# A helical minibinder against a Rhodospirillales thioesterase

The starting design was a 72-residue minibinder that laid two helices across a largely hydrophobic, helical patch of its target, a thioesterase from Rhodospirillales. All structures and binding outcomes described here came from computational prediction, not from measurement.

Target sequence: MNLLFRMLRVVVAALLGRPVHPLAASVVTLRVWPTDLDPNLHMTNSRYLAMMDIGRLDLIVRTRIWRVLLKRRWAPVLGSSTIRYRRSLAPFQRFRVRTQVICWDEKWLYIEHVFEDLAGEVHAVAMTKGLFLAGGRTVPTAAVLDALGGGQIDSPPVPPGILAWQQAEQEMSARAHTT

Starting binder: SNVEKLRADYKDDKGLFKGMIRLAKSGIRTARREGKPEDIVQQYIGLLKEVKKDFKKYKAKYRKRLAEELAQ

Predicted starting complex, target first:
């Protein structure tokens, strides 16, 4: 199935469903199609990134955040992603992508994606970090949260895994300058 | 008010549905122009039908919710 077709069906389902709190998890059910497969007949690694895009789309539509983005002309920007693969997804296998903003700092929102089969078994876990631009300028996360909830909301504590990831990214940048 | 918010939300959601309909129609035209297989063209036609059906369903839900708020 075409990725665009899947994205549009997700948007419609999110609009027809009940709104979800911006900080709650959203869950979308998807399926592995032949166009998603690698030569080993499992979902290819790059398609996990596409499914994460669909998961974030479900989140912003289901929470109604998309209305704020449209009205304020905010553009979402993805900074980086990390993914740990645990179990492959087979041809035609149905799975869920659970997507949630789990914490933020002054600049970045941190989003968790969990790939699960229908029995709840974890197949992959990923983190992305993103922000919004307004006219080319970064929108501080405090302004984002204020626009969504109408007040100041403190971030949940940054989990140790995200702190380690932040440090790893800093080290990667430093190594690039030493070569 | 709740009514004002409900009407504003509907306007935004209606615009999104109309955008999705335009995108599906563009997909049909592009697929035909490029000589894509008929099964690909039919996927876009099916998408258009589904989005239109769901928009009608959405409008019915909105009218019911609006009537409930006006009765308060």
């Amino acid at each position: 199935m075409n990725l665009l077709f899947r994205m549009l069906r997700v948007v419609v389902a999110a609009l027809l469903g009940r709104p979800v709190h911006p900080l709650a998890a959203s869950v979308v059910t998807l399926r592995v199609w032949p166009t998603d497969l690698d030569p080993n007949l499992h979902m290819t690694n790059s398609r996990y990134l596409a499914m994460m895009d669909i998961g974030r789309l479900d989140l912003i539509v289901r929470t109604r955040i998309w209305r704020v983005l449209l009205k304020r002309r905010w553009a979402p920007v993805l900074g980086s992603s990390t993914i740990r693969y645990r179990r492959s997804l087979a041809p035609f296998q149905r799975f869920r992508v659970r997507t949630q903003v789990i914490c933020w700092d002054e600049k970045w929102l941190y989003i968790e994606h969990v790939f699960e089969d229908l029995a709840g078994e974890v197949h992959a876990v990923a983190m992305t970090k993103g922000l919004f631009l307004a006219g080319g300028r970064t929108v501080p996360t405090a302004a984002v949260l204020d626009a969504l909830g109408g007040g100041q909301i403190d971030s949940p504590p940054v989990p140790p895994g995200i702190l380690a990831w932040q440090q790893a990214e800093q080290e990667m940048s430093a190594r690039a300058h030493t070569t | 008010s709740n009514v004002e918010k409900l009407r504003a939300d509907y306007k935004d959601d209606k615009g999104l549905f109309k955008g999705m309909i335009r995108l599906a129609k563009s997909g049909i035209r592009t697929a035909r122009r490029e000589g894509k297989p008929e099964d690909i063209v039919q996927q876009y036609i099916g998408l258009l039908k589904e989005v239109k059906k769901d928009f009608k369903k959405y409008k019915a839900k909105y009218r019911k919710r609006l009537a409930e708020e006006l009765a308060q």

From the binder's first helix, Leu16, Phe17, Met20 and Leu23 covered the target's Leu4, Leu8, Val11, Val12 and Leu15, with binder Leu16 also reaching target Trp66. Nearby, the binder's Asp9 and Asp13 formed salt bridges with target Arg67, its Asp12 lay against Trp66 and Arg67, and its Lys5 sat close to the like charge of that arginine.

On the second helix, binder Leu47 met target Phe5 and Leu8, and binder Glu50 paired with target Arg9. The binder's Asp54, Tyr58 and Lys61 gathered around the target's own Leu16. Each mutant was made from, and compared with, the best design up to that point, called the template.

## The second helix, from target Phe5 to Leu16

Glutamate in place of the binder's Lys61 was predicted to diminish binding. The lysine had donated a hydrogen bond to the backbone of target Leu16. A carboxylate cannot do that and would be repelled by a carbonyl oxygen, which may be the explanation, although the mutant could not be placed reliably on the target.

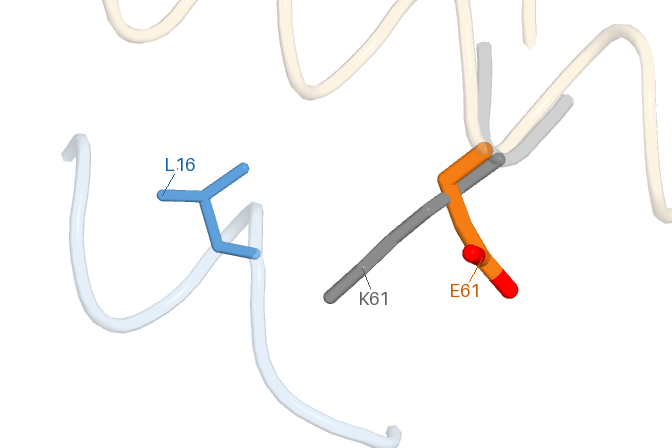
Glutamate (orange) in place of binder Lys61 (gray), beside target Leu16 (blue), in the colours used for all close-ups. Only one of the repeated predictions is pictured each time, with dashes for its possible hydrogen bonds; the text follows the consensus of the predictions, so the two can differ.

With isoleucine in place of binder Leu47, predicted affinity fell. The leucine had rested on target Phe5 and Leu8, while the mutant's position was uncertain. Isoleucine is just as hydrophobic but branches next to the backbone, so shape and reach probably mattered here.

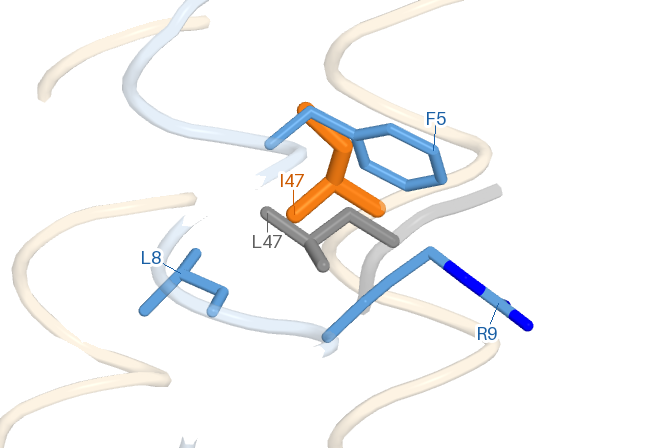
Isoleucine in place of binder Leu47, with target Phe5, Leu8 and Arg9.

Leucine in place of binder Asp54 gave weaker predicted binding. The aspartate had lain against target Val12 and Leu16, nonpolar neighbours that might seem to suit leucine better. No dependable complex emerged, however, and the original contacts did not explain the loss.

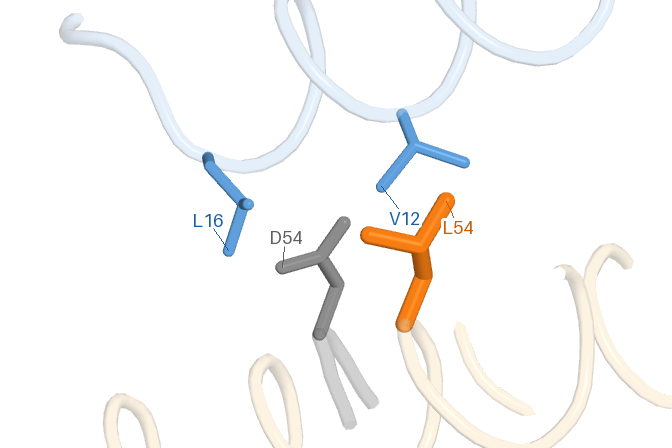
Leucine in place of binder Asp54, next to target Val12 and Leu16.

Aspartate in place of binder Tyr58 was predicted to diminish binding sharply. The tyrosine ring had leaned on target Leu16, and a short, charged side chain offers little comparable surface. That was a plausible cause, but the mutant's docking was too doubtful to confirm it.

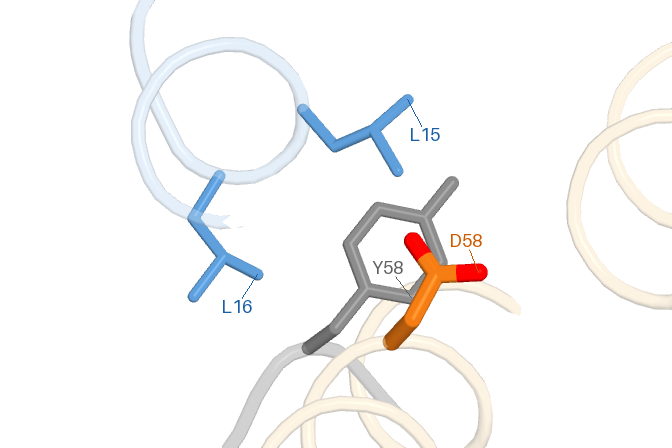
Aspartate in place of binder Tyr58, with target Leu15 and Leu16.

When histidine was put in place of binder Asp54, predicted affinity dropped. Its contacts with target Val12 and Leu16 could not be established. Like leucine, histidine adds bulk and removes the negative charge, and either change could have been responsible.

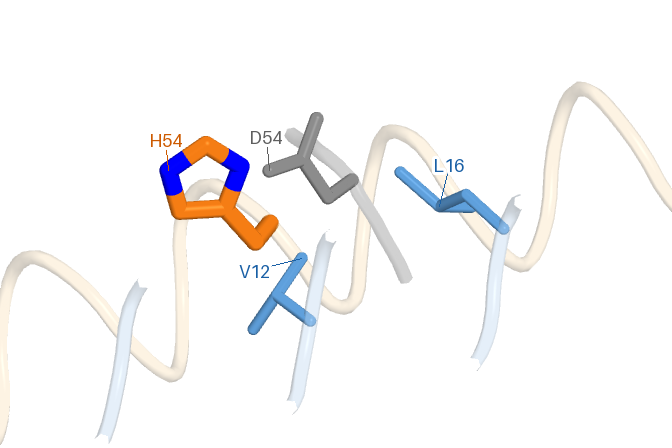
Histidine in place of binder Asp54, near target Val12 and Leu16.

## The first helix, near target Trp66 and Arg67

Tyrosine in place of the binder's Leu16 made predicted binding much weaker. The leucine had nestled among target Val11, Leu15 and Trp66, whereas the mutant found no convincing orientation. A rigid ring with a polar tip presumably fitted poorly in that nonpolar hollow.

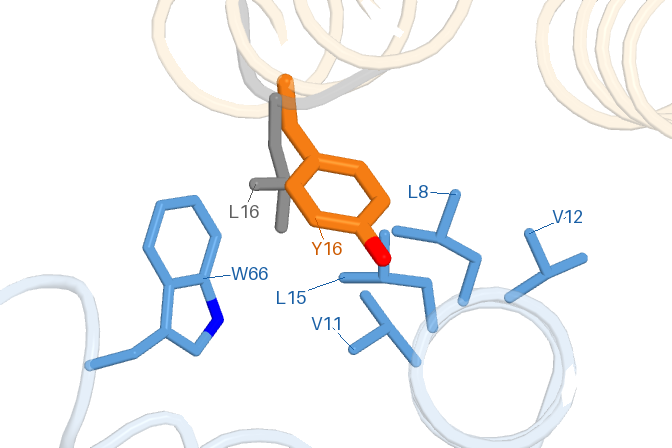
Tyrosine in place of binder Leu16, overlaid on the template's pose, with target Leu8, Val11, Val12, Leu15 and Trp66.

With glycine in place of binder Asp13, predicted affinity fell steeply, and the binding mode became uncertain. The mutation removed the carboxylate that had paired with target Arg67. Glycine also tends to destabilize helices, so both effects may have contributed.

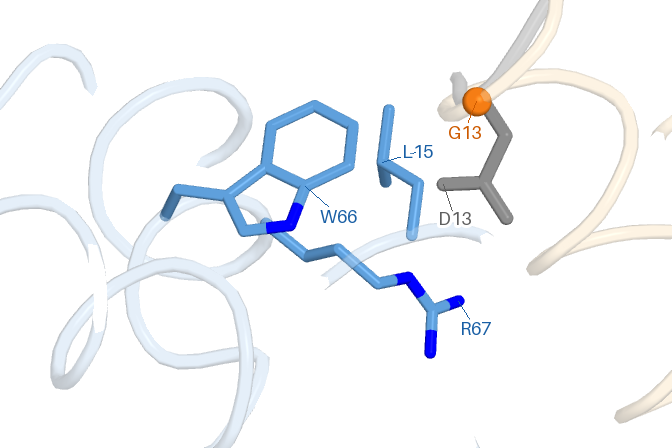
Glycine in place of binder Asp13, with target Leu15, Trp66 and Arg67.

Aspartate in place of binder Leu16 was predicted to diminish binding greatly. There was no trustworthy arrangement to inspect, but the template's geometry would put a charge among target Val11, Leu15 and Trp66. Giving up hydrophobic contact while stripping water from a carboxylate was likely to be costly.

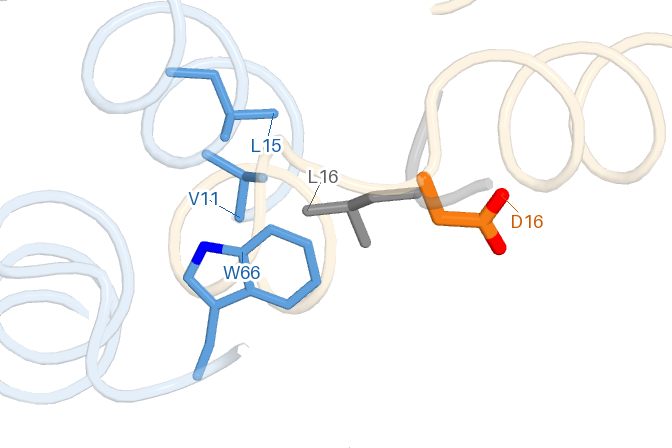
Aspartate in place of binder Leu16, superposed on the template's pose, among target Val11, Leu15 and Trp66.

## Along the second helix

Tyrosine in place of binder Asp54 left predicted binding far weaker, and again the complex was poorly defined. It was the largest of the three replacements at this position and fared worst. That suggested limited room beside target Val12 and Leu16, though all three also lacked aspartate's charge.

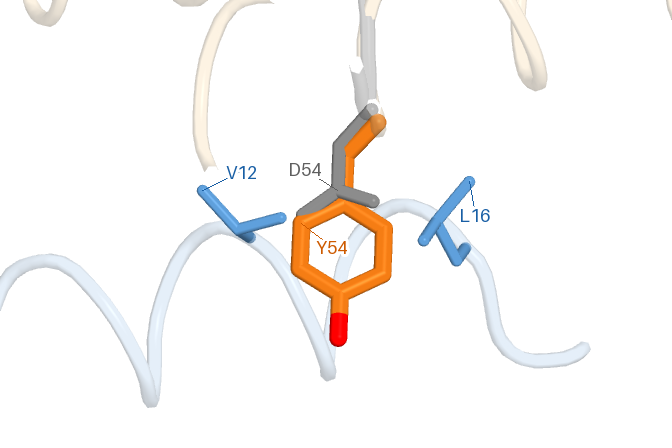
Tyrosine in place of binder Asp54, beside target Val12 and Leu16.

Glutamine in place of binder Lys61 was predicted to boost binding. Where the lysine had hydrogen-bonded to the backbone of target Leu16, the glutamine only grazed that residue, and binder Tyr58 lost its contact there too. The contacts therefore did not account for the gain. Together with the glutamate result, it suggested that a positive charge was dispensable here and a negative one unwelcome. This mutant became the template.

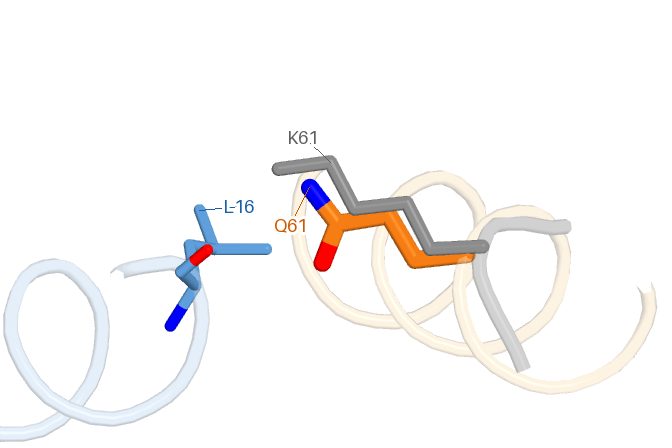
Glutamine in place of binder Lys61, near target Leu16.

With methionine in place of binder Leu47, predicted affinity rose. The methionine met the same target residues, Phe5 and Leu8, and binder Tyr58 returned to target Leu16. A flexible, unbranched chain may have settled into this spot more easily than leucine or isoleucine. The template now carried both Met47 and Gln61.

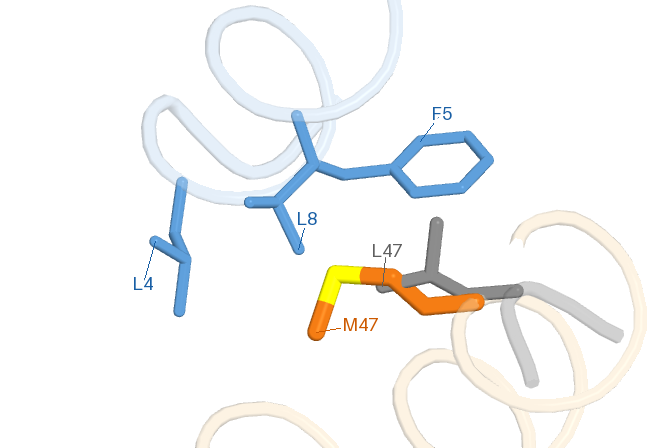
Methionine in place of binder Leu47, with target Leu4, Phe5 and Leu8.

## Along the first helix

Glutamate in place of binder Asp13 caused a large fall in predicted affinity. The longer side chain kept the salt bridge to target Arg67, added one to Arg64, and touched Leu15 and Trp66. Meanwhile, binder Leu16 lost contact with target Val11. The extra length may have disturbed the neighbouring hydrophobic fit, a reminder that added contacts need not improve an interface.

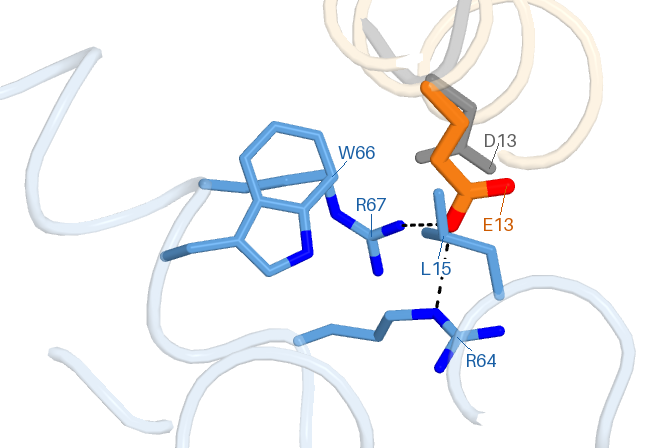
Glutamate in place of binder Asp13, with target Leu15, Arg64, Trp66 and Arg67.

Predicted binding was weaker with phenylalanine in place of binder Leu23. The ring lay against target Leu4 and Leu8, just as the leucine had, so the contacts offered no clear reason. It may simply have been a less comfortable shape for that surface.

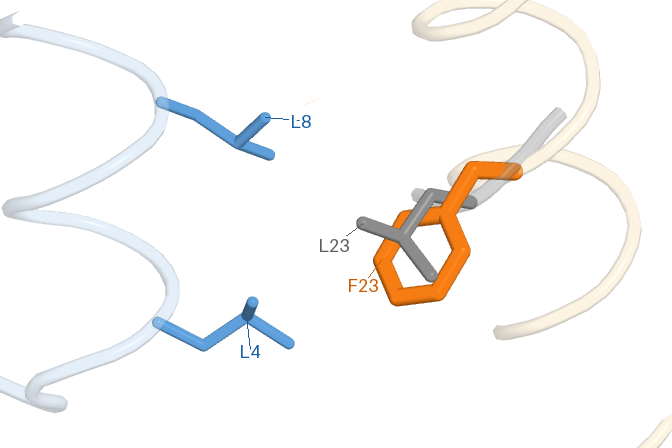
Phenylalanine in place of binder Leu23, against target Leu4 and Leu8.

Leucine in place of binder Ala24 was predicted to boost binding substantially. The alanine had made no consistent contact with the target, whereas the leucine reached Phe5 and Leu8. In addition, binder Asp13 now rested on target Leu15, and binder Met47 and Glu50 on target Arg9. The larger side chain probably filled unused hydrophobic space and helped seat both helices. Leu24 joined Met47 and Gln61 in the template.

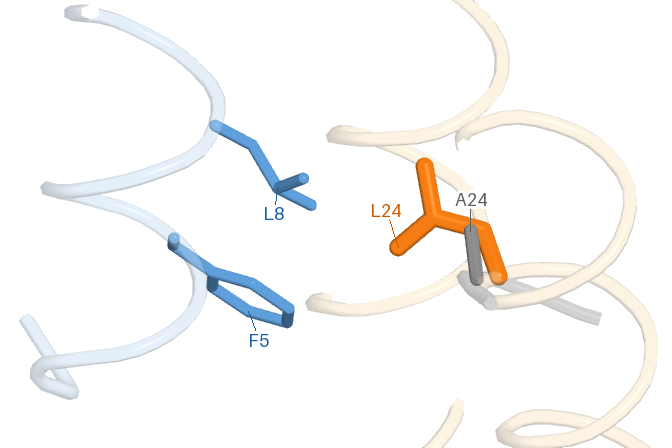
Leucine in place of binder Ala24, with target Phe5 and Leu8.

Phenylalanine in place of binder Leu16 made predicted binding much weaker. It retained the leucine's target partners, Val11, Leu15 and Trp66, so no lost contact explained the result. Since tyrosine and aspartate had also fared badly, the site appeared to need leucine's shape as well as its nonpolar character.

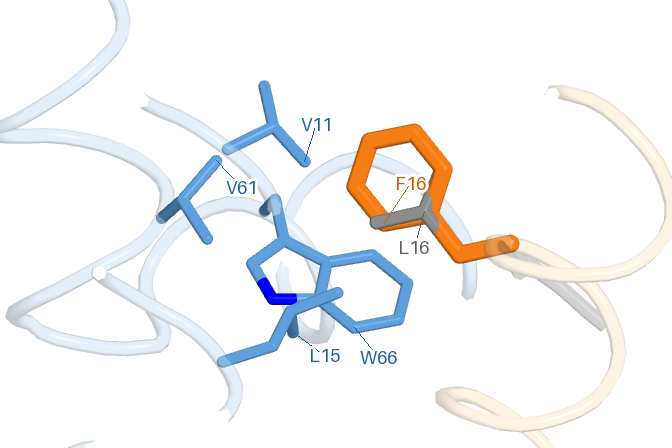
Phenylalanine in place of binder Leu16, with target Val11, Leu15, Val61 and Trp66.

## The whole interface

The best design carried Leu24, Met47 and Gln61, and its predicted binding was far stronger than that of the starting design.

Final binder: SNVEKLRADYKDDKGLFKGMIRLLKSGIRTARREGKPEDIVQQYIGMLKEVKKDFKKYKAQYRKRLAEELAQ

Its interface was modelled with confidence. Binder Gln43 and Tyr44 joined Leu24 and Met47 around target Phe5, while binder Leu23 touched only target Leu4. At the other end, binder Lys57 lay against target Leu16, and Gln61 now hydrogen-bonded to that residue's backbone.

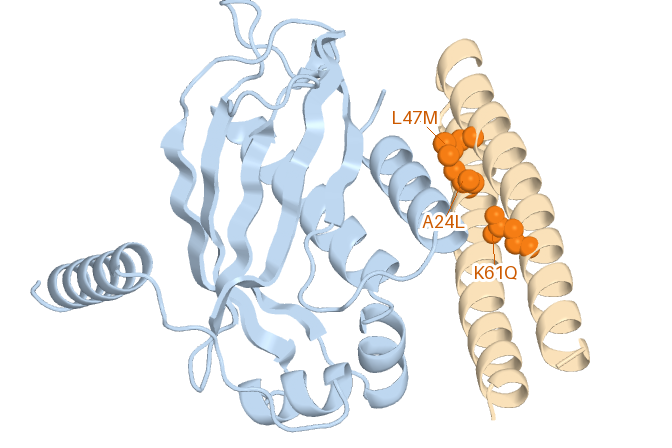
The final complex, with the target in pale blue, the binder in pale orange and the side chains that differ from the start as orange spheres.

## What this target wants from a binder

The predictions favored well-fitted aliphatic side chains over the target's hydrophobic patch: leucine at binder positions 16, 23 and 24, and methionine at 47. Leu24 and Met47 shared target Phe5 and Leu8, while binder Phe17 and Met20, which were never varied, covered the middle of the patch.

Around that core, the predictions favored a short acid at binder position 13 facing target Arg67, and aspartate at 54, tyrosine at 58 and neutral glutamine at 61 around target Leu16. The salt bridges from binder Asp9 to target Arg67 and from binder Glu50 to target Arg9 persisted but went untested.

The binder changes they disfavored were aromatic rings at 16 and 23, acids at 16, 58 and 61, isoleucine at 47, glycine or glutamate at 13, and bulkier side chains at 54. The largest predicted gain came from extending a small side chain that had fallen short of the hydrophobic surface.